The surface this binder covers on its target, a cytidine and deoxycytidylate deaminase domain containing protein, is made of helical segments and adjoining loops. It mixes charged side chains with nonpolar patches and exposed backbone. The binder is an antibody Fv, with chains VH and VL. Target and binder are modelled together, so every structure and binding outcome here is a prediction rather than a measurement.

Target: MCQQHISAFVYDKRGRLLSSGQNSYIKTHPLQARIAAEVGEPHKVFLHAEVAALVKCDWDKAHRILVTRYNKQGKPLLAKPCKVCHQIIGMTNIKIVEHT

Starting design: VH: QVQLVQSGAEVKKPGSSVKVSCKASGYTFTNRNMHWVRQAPGQGLEWIGYIIPRYGNAEYNQKFKDKATITADESTNTAYMELSSLRSEDTAVYYCARSGNGLNYWGQGTLVTVSS VL: DIQMTQSPSTLSASVGDRVTITCSASSSLQLLHWYQQKPGKAPKLLIYTVDMLKSGVPARFSGSGSGTEFTLTISSLQPDDFATYYCHQDQYLPYTFGQGTKVEVK

Computed backbone of the complex, before any changes:
């Protein structure tokens, strides 16, 4: 099974970078665990890139999020938010969700 | 321009109840959880609980589980906290506070005085 | 419950002083926040997630720490900074605050 390298970048309305984050197949995070429990998927405790980025920014300023995904060879893959990431993005002012 | 406007001060007798309101504006009410925090005179801050307005579920500090009832009305963008069986030690300022990273906006507070 | 112990409980300081307030938690935390409260006013968020400065808060405020030990620093105390400061965790239920640190005029 090929592990994915997912990064997330959060921008304000003026296009300034507010924060970034990366997924982990090893590290857990308490915000990840809290959101996962709220959406009925308490087993999804490993850190997602979107959560890693959003824990470090002002959710009222967040406007756009770019999510990138690459395989182990560094080639880009389509990245799409999961249920946990969809929930936390909905808790912000983000209007634009982009994948590359 | 996020605003949380709470109902006015209350003076109550022991054994009665009170319902404090917190009207929200300047954001989509169902997007954020609403917390309640109390502060007794000269004391620190104590978390009571929160409501998830989208789902209508509330979570409580067990200390207040039999004292406080937290609700929300999406049609009026208003959160409520009802305190029952009031005692003099329930005298405090009660704040509503909206979640973000941390509690990033607070209401002005509602003084509830319980005196015999 | 996570106990949050602030030190000192009261601090006398002068304008221009470097002020350091500590918060000690009974368990390791990553979701720790700092608030300022003035008499008769609601608390105001200063720092979220240990070290992230809220927009509009002066740059003289900073947060640091990890594990169970956290610090709020005011690099050069201003007249507007005489207030009570609280640490707060929203990682484990029930969410808890420190007992507060009052910063007052020397």
């Amino acid at each position: 099974m090929c592990q994915q390298h997912i990064s997330a970048f959060v921008y304000d309305k003026r296009g300034r970078l507010l924060s970034s984050g990366q997924n982990s197949y090893i590290k857990t995070h308490p915000l990840q665990a809290r959101i996962a429990a709220e959406v009925g998927e308490p087993h999804k405790v490993f850190l997602h890139a979107e959560v890693a980025a959003l824990v470090k920014c002002d959710w009222d300023k967040a406007h756009r999020i770019l999510v990138t995904r690459y395989n182990k060879q560094g080639k880009p893959l389509l990245a799409k938010p999961c249920k946990v990431c969809h929930q936390i993005i909905g808790m912000t002012n983000i209007k634009i969700v982009e994948h590359t | 321009q996020v605003q949380l406007v709470q109902s006015g001060a209350e003076v109550k007798k022991p054994g009665s109840s009170v319902k404090v309101s917190c009207k929200a504006s300047g954001y989509t009410f169902t997007n954020r959880n609403m917390h309640w925090v109390r502060q007794a005179p000269g004391q620190g801050l104590e978390w009571i609980g929160y409501i998830i307005p989208r789902y209508g579920n509330a979570e409580y500090n067990q200390k207040f589980k039999d004292k406080a009832t937290i609700t929300a009305d999406e049609s009026t963008n208003t959160a409520y906290m009802e305190l029952s069986s009031l005692r003099s030690e329930d005298t405090a300022v009660y704040y509503c506070a909206r979640s973000g990273n941390g509690l990033n906006y607070w209401g002005q507070g509602t003084l509830v005085t319980v005196s015999s | 419950d996570i106990q949050m112990t602030q030190s000192p409980s009261t601090l006398s300081a002068s304008v221009g002083d470097r002020v350091t307030i500590t918060c000690s938690a009974s368990s390791s935390l990553q979701l720790l926040h700092w608030y300022q409260q003035k008499p008769g006013k609601a608390p105001k968020l200063l720092i979220y997630t240990v070290d992230m400065l809220k927009s509009g808060v002066p740059a003289r405020f900073s947060g640091s720490g990890s594990g169970t030990e956290f610090t709020l620093t005011i690099s050069s105390l201003q007249p507007d900074d005489f207030a009570t400061y609280y640490c707060h965790q929203d990682q484990y239920l029930p969410y808890t605050f420190g007992q507060g640190t009052k910063v007052e005029v020397k």

Numbering runs sequentially along each chain, not by an antibody scheme. Binder residues carry VH or VL. Each variant is made from the running best and compared with it.

## VL L31V and VL Y95K

VL L31, in CDR-L1, rests against target P30, while VL Y95, in CDR-L3, only grazes target R34. Changing them to valine and lysine brings a large predicted loss, and the variant has no reliable modelled placement. Valine may be too short to reach the proline, and lysine may be repelled by the arginine, but the two effects cannot be separated.

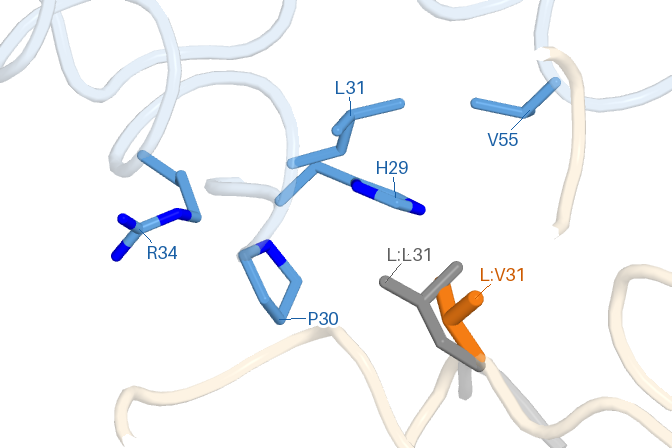
VL L31V near target P30, L31 and R34, with the old side chain in gray, the new one in orange and target residues in blue. The close-ups each come from a single predicted structure, whose polar contacts are dashed; some don't hold up in repeat predictions, and the text doesn't count them.

## VH R32Y and VL Y95P

VH R32, in CDR-H1, forms a salt bridge with target D60, lies against target M91 and hydrogen-bonds to its backbone. It becomes tyrosine, and VL Y95, at the fringe of target R34, becomes proline. Predicted affinity decreases sharply. The binding geometry is too uncertain to read contacts from; a bulky ring in CDR-H1 or a constrained CDR-L3 backbone could be responsible.

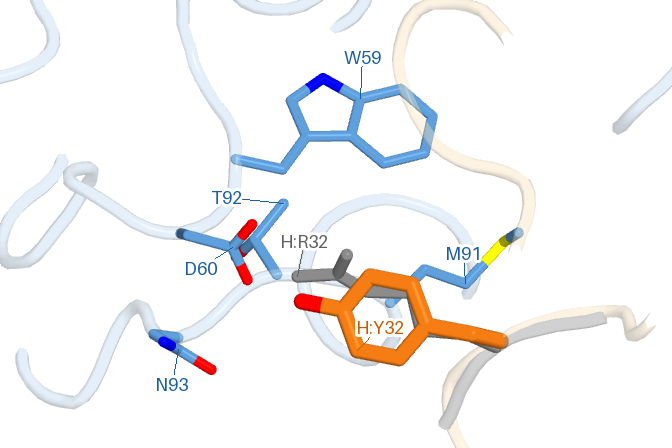
VH R32Y, laid onto the earlier design's pose, near target D60 and M91.

## VH R32N

Here VH R32, with its contacts to target D60 and M91, changes alone to asparagine. The modelled interaction gets stronger, and this variant becomes the running best.

Asparagine keeps both the packing and the backbone hydrogen bond at target M91. It gives up the salt bridge, but VL K54 now pairs with target D60, while VH N101 loses its hold on target L54, V55 and C57. A compact polar residue seems sufficient beside the methionine, though this exchange of contacts does not fully explain the gain.

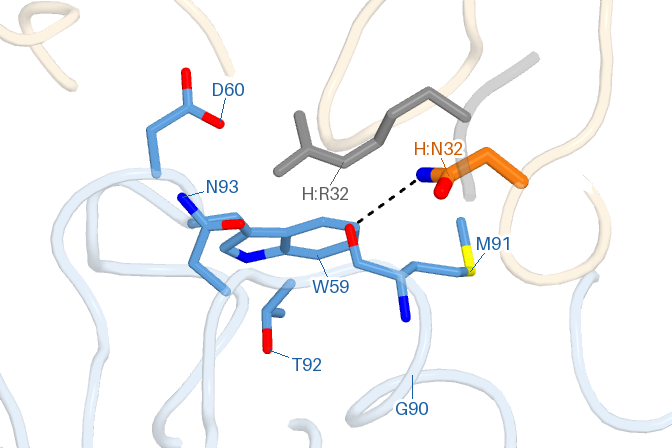
VH R32N beside target D60, G90 and M91.

## VH R54K and VH S99E

VH R54, in CDR-H2, hydrogen-bonds to target Q87, and VH S99, in CDR-H3, makes only glancing contact with target R34 and M91. Lysine and glutamate in their places give a predicted gain, and both are carried forward.

Lysine preserves the bond to target Q87. Glutamate forms a salt bridge with target R34 and packs against target M91. Elsewhere, VH Y50 gains a hydrogen bond to target E38, and VH N101 bonds to the backbone of target C57 and W59. The new charge pair is a plausible cause, but neither mutation is tested alone.

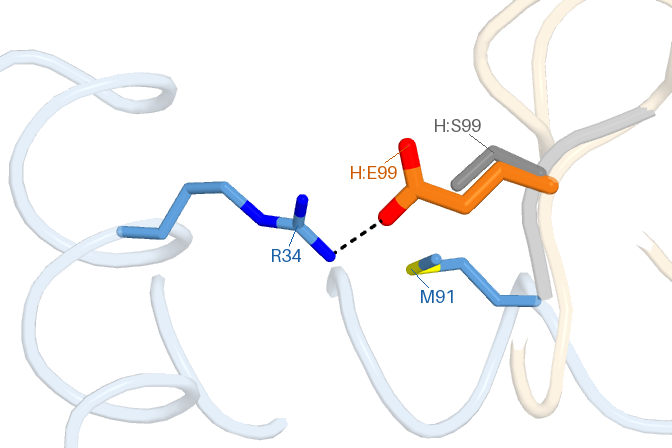
VH S99E with target R34 and M91.

## VH N33A

Alanine replaces VH N33, a CDR-H1 residue that hydrogen-bonds to target E38. This is expected to hurt binding. Alanine makes no lasting contact, and the hydrogen bonds from VH Y50 to target E38 and from VL Y95 to target R34 also disappear. A new bond from the VH N31 backbone to target Q87 apparently cannot compensate. The asparagine probably both satisfies the carboxylate and helps position its neighbours.

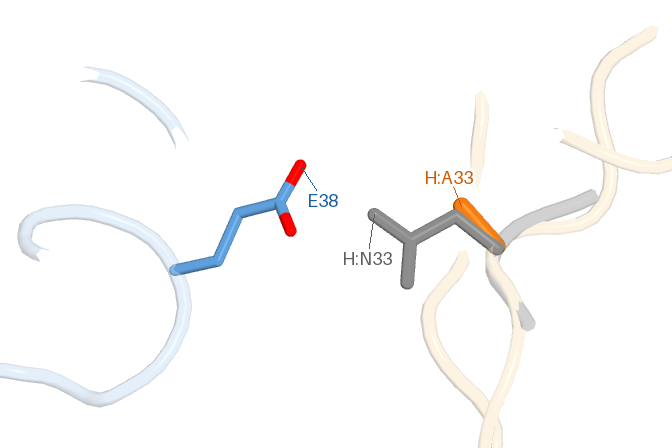
VH N33A facing target E38.

## VL Y48R

Framework residue VL Y48 lies against target C57 and hydrogen-bonds to the backbone of target C57 and D58. With arginine here, predicted affinity decreases.

Arginine does form a salt bridge with target D58, but VL K54 loses its own bridge to that residue. The tyrosine's contacts go too, as do the backbone bonds made by VH N101. The likely lesson is that swapping one charge partner for another adds little, while the ring and hydroxyl fit this loop well.

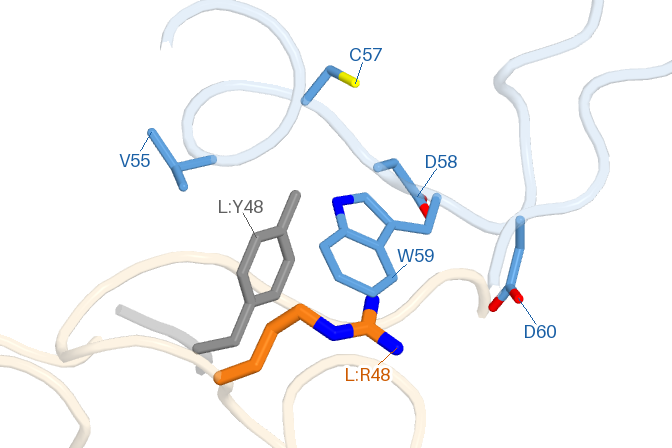
VL Y48R beside the target loop containing C57 and D58.

## VH G100S

VH G100, in CDR-H3, just brushes target W59. Changing it to serine weakens the modelled interaction. Serine packs against the tryptophan, and VL Y48 gains contact with target D58. However, VH N101 trades its backbone bond to target W59 for one to target V55, and the VL D90 backbone loses its bond to target R34. Even a small side chain may be enough to shift the loop.

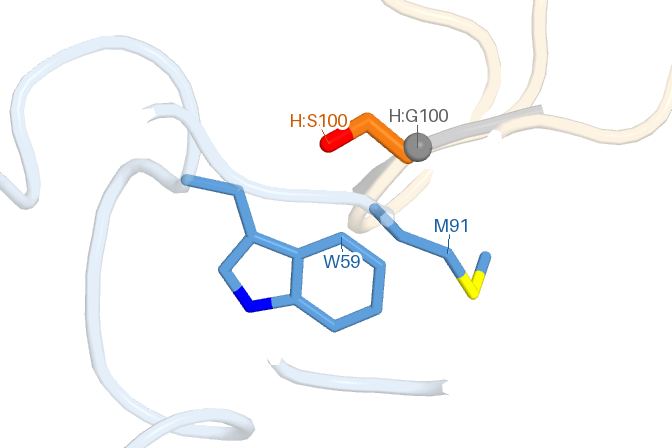
VH G100S near target W59 and M91.

## VH Y55F

This mutation removes the hydroxyl from VH Y55, a CDR-H2 residue that sits against target V39 in the running best. Predicted affinity is essentially unchanged, and tyrosine stays. Phenylalanine makes only marginal contact, with target E38, which suggests that neither the hydroxyl nor the exact seating of the ring matters much.

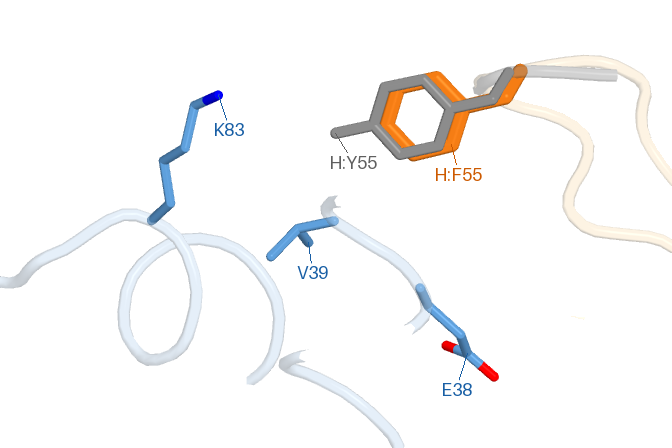
VH Y55F near target E38 and V39.

## VH N101S and VL Y95L

VH N101, in CDR-H3, packs against target W59 and hydrogen-bonds to the backbone of target C57 and W59. VL Y95 hydrogen-bonds to target R34 at this stage. Serine and leucine in their places are expected to hurt badly, and no dependable complex emerges. Serine has less reach than asparagine, and leucine cannot hydrogen-bond through its side chain, so either or both could cause the loss.

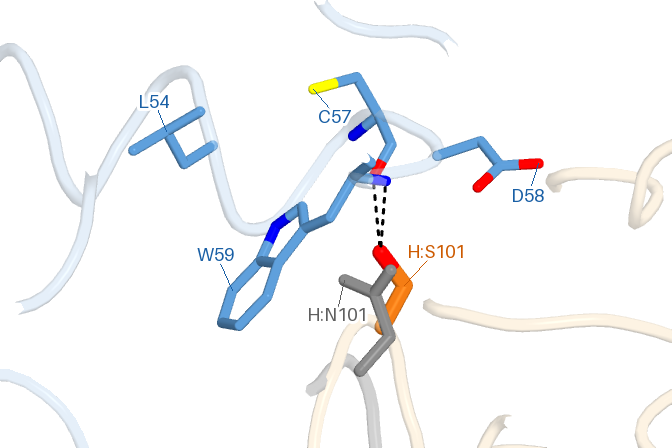
VH N101S near target C57, D58 and W59.

## VH E99D and VH N104D

Aspartate replaces both VH E99, which pairs with target R34 and touches target M91, and VH N104, a CDR-H3 residue at the edge of target D60. The result is a predicted loss.

VH D99 keeps the salt bridge but no longer packs on the methionine, and VH D104 has no stable partner. The bonds from VH Y50 to target E38 and from VH N101 to the target backbone are lost. The shorter reach at VH 99 may matter, as may the added negative charge near target D60.

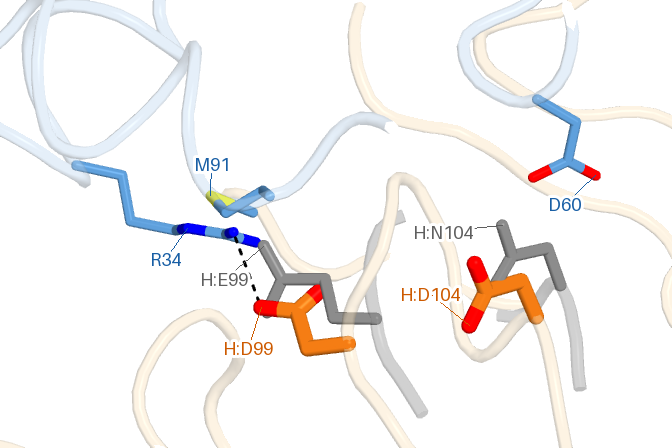
VH E99D and VH N104D with target R34, D60 and M91.

## VH N101E

VH N101, which holds the backbone of target C57 and W59, now changes alone to glutamate. The modelled interaction gets much weaker. Glutamate retains the packing and backbone bond at target W59, but loses the bond to target C57 and puts a negative charge close to target D58. Repulsion is a likely contributor, and glutamate also lacks the amide's ability to donate a hydrogen bond.

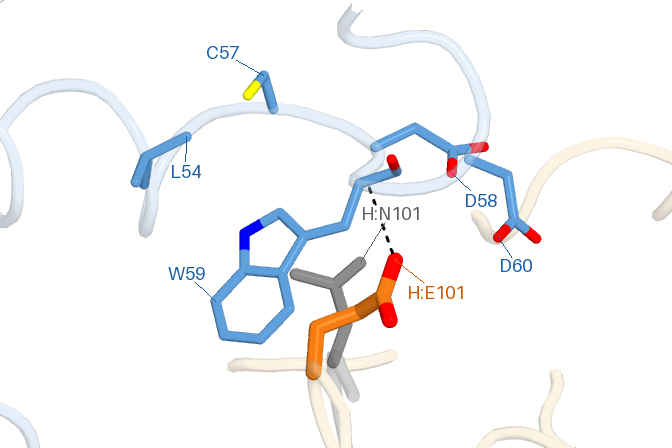
VH N101E among target C57, D58, W59 and D60.

## VH K54N and VH N104D

VH K54, bonded to target Q87, becomes asparagine, and VH N104, in light contact with target D60, becomes aspartate. Predicted affinity falls steeply. VH N54 scarcely reaches the glutamine, VH D104 sits near the like charge of target D60, and VH N101 loses its backbone bonds. Both variants containing VH N104D fare worse, which makes it suspect, although each carries another mutation.

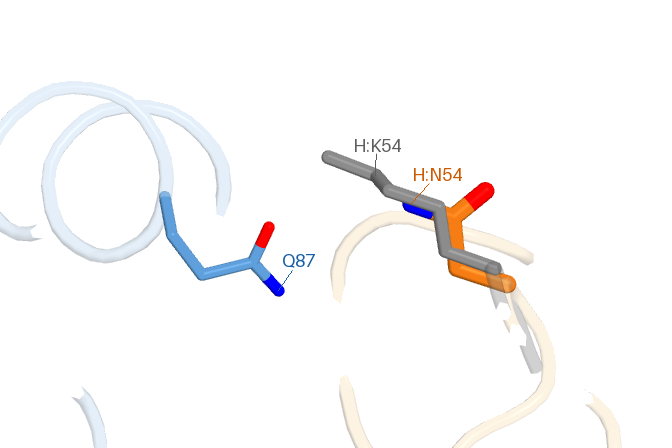
VH K54N facing target Q87.

## VH I52P

Proline replaces VH I52, which lies against target E38 from CDR-H2. A large predicted loss follows. Proline makes no consistent contact, and VH Y50 stops packing against target E38. Farther away, VH N101 loses its bond to target W59 and VL D90 its salt bridge to target R34. Such widespread changes suggest that proline distorts the loop and unsettles the whole fit.

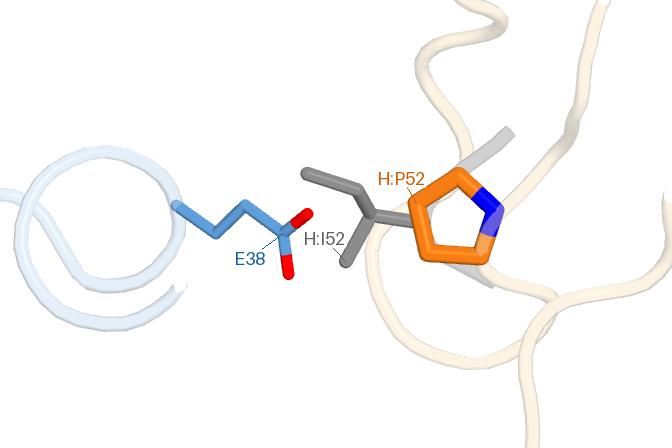
VH I52P next to target E38.

## VH N31A

VH N31, in CDR-H1, touches target G90 and hydrogen-bonds to its backbone. Alanine here neither helps nor hurts appreciably in the prediction, so the running best keeps asparagine. The methyl group only skims target Q87, G90 and M91. The lost hydrogen bond seems to be worth little, perhaps because water can replace it.

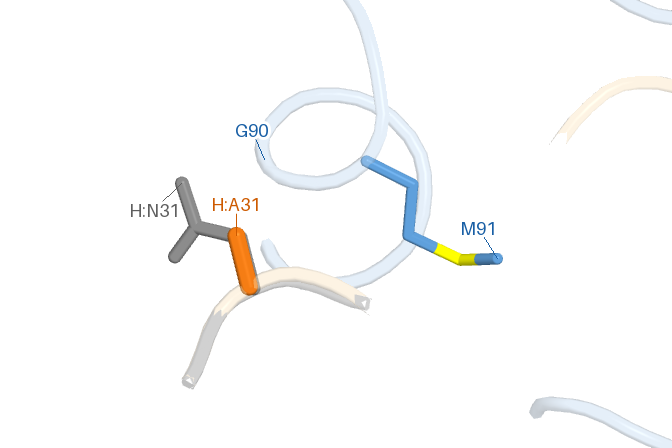
VH N31A near target G90 and M91.

## VH I52R and VH K54S

Arginine replaces VH I52, which contacts target E38, and serine replaces VH K54, the partner of target Q87. The modelled interaction weakens. Arginine packs against the glutamate without forming a salt bridge, serine finds no steady partner, and VH Y50 loses its packing on target E38. As with asparagine, a short residue at VH 54 seems unable to bond to target Q87, though its share of the loss is unknown.

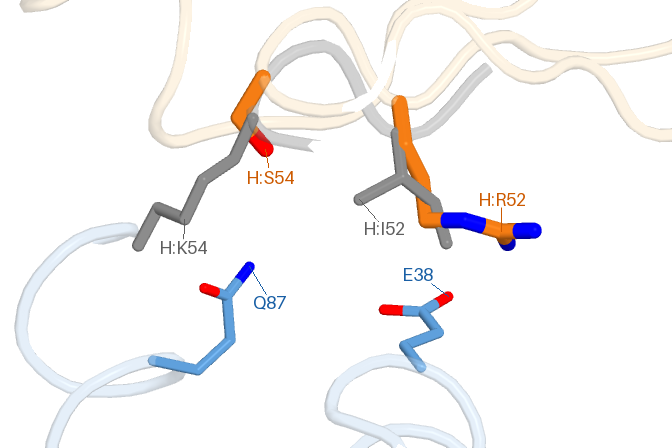
VH I52R and VH K54S with target E38 and Q87.

## VH G100D

VH G100, lightly touching target W59, becomes aspartate. This is expected to hurt severely, and the binder has no well-defined position on the target. Together with the serine variant, this suggests that the site has little room or needs glycine's backbone flexibility. A charge beside the tryptophan may add to the cost.

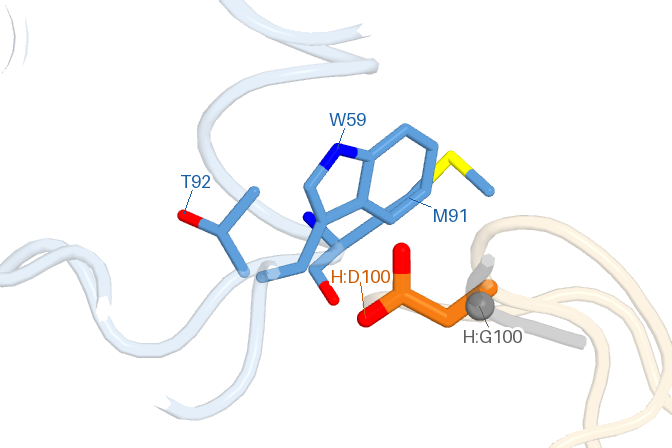
VH G100D, laid onto the earlier design's pose, near target W59 and M91.

## VH Y50L and VH E99S

VH Y50, in CDR-H2, packs against and hydrogen-bonds to target E38, while VH E99 contacts target R34 and M91. Changing them to leucine and serine gives a heavy predicted loss, with no trustworthy binding geometry. The pair removes polar partners for both target E38 and R34. Earlier designs do dock with serine at VH 99, which casts suspicion on the leucine without isolating it.

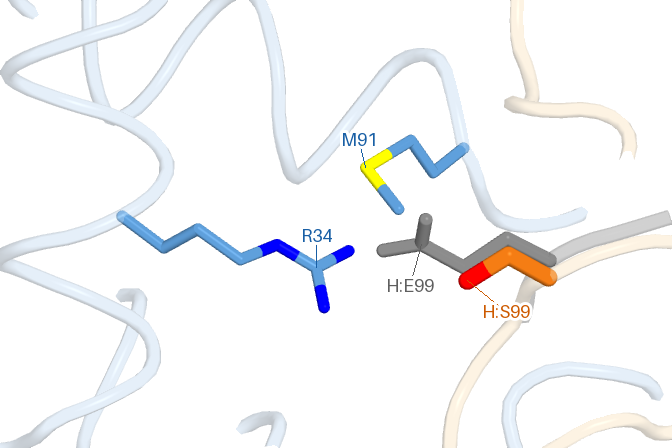
VH E99S near target R34 and M91.

## VL D90V

VL D90, in CDR-L3, holds target R34 through a salt bridge and a backbone hydrogen bond. With valine here, predicted affinity increases, and the mutation is kept.

The backbone bond survives and the salt bridge is gone. VH N104 gains a hydrogen bond to target D60, while VH E99 loses its packing on target M91. The contacts do not clearly explain the gain. One possibility is that VH E99 already balances the arginine, so another acid costs more to strip of water than it returns.

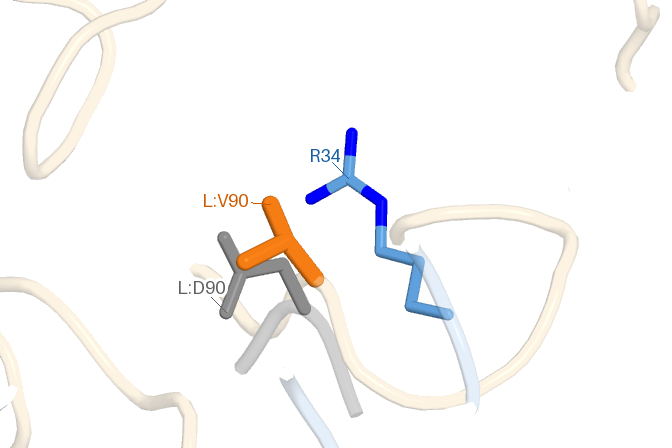
VL D90V beside target R34.

## The resulting design

The best design overall carries VH R32N, VH R54K, VH S99E and VL D90V. Its predicted binding is far stronger than that of the starting design, and its interface is modelled with confidence.

Final design: VH: QVQLVQSGAEVKKPGSSVKVSCKASGYTFTNNNMHWVRQAPGQGLEWIGYIIPKYGNAEYNQKFKDKATITADESTNTAYMELSSLRSEDTAVYYCAREGNGLNYWGQGTLVTVSS VL: DIQMTQSPSTLSASVGDRVTITCSASSSLQLLHWYQQKPGKAPKLLIYTVDMLKSGVPARFSGSGSGTEFTLTISSLQPDDFATYYCHQVQYLPYTFGQGTKVEVK

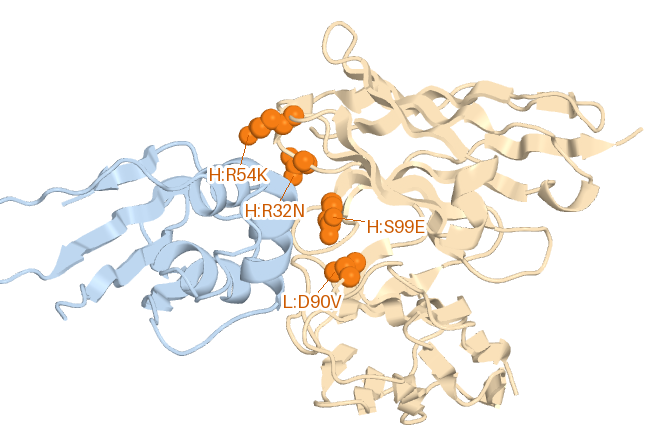
The whole final complex, with the target in pale blue, the binder in pale orange and side chains that differ from the start as orange spheres.

## What the target favors

Around target R34, the predictions favor glutamate at VH 99, a backbone hydrogen bond from VL 90, where valine does better than aspartate, and tyrosine at VL 95, although that tyrosine is never changed alone. Target E38 is best served by hydrogen-bond donors at VH N33 and VH Y50, with nonpolar packing from VH I52. A long donor such as lysine at VH 54 reaches target Q87, and a compact amide at VH 32 suits target M91. VL Q30, L31 and Q91 cover target P30.

Along the target loop from C57 to D60, the predictions favor neutral side chains that bond to the backbone, VH N101 and VL Y48, with glycine at VH 100. Positive charge from VH R98 and VL K54 meets the loop's aspartates.

The predictions disfavor acids near target D58 and D60, either side chain tried at VH 100, proline at VH 52, and salt bridges that merely displace existing contacts. VH 31 and VH 55 tolerate the mutations tried and appear to be the more forgiving positions.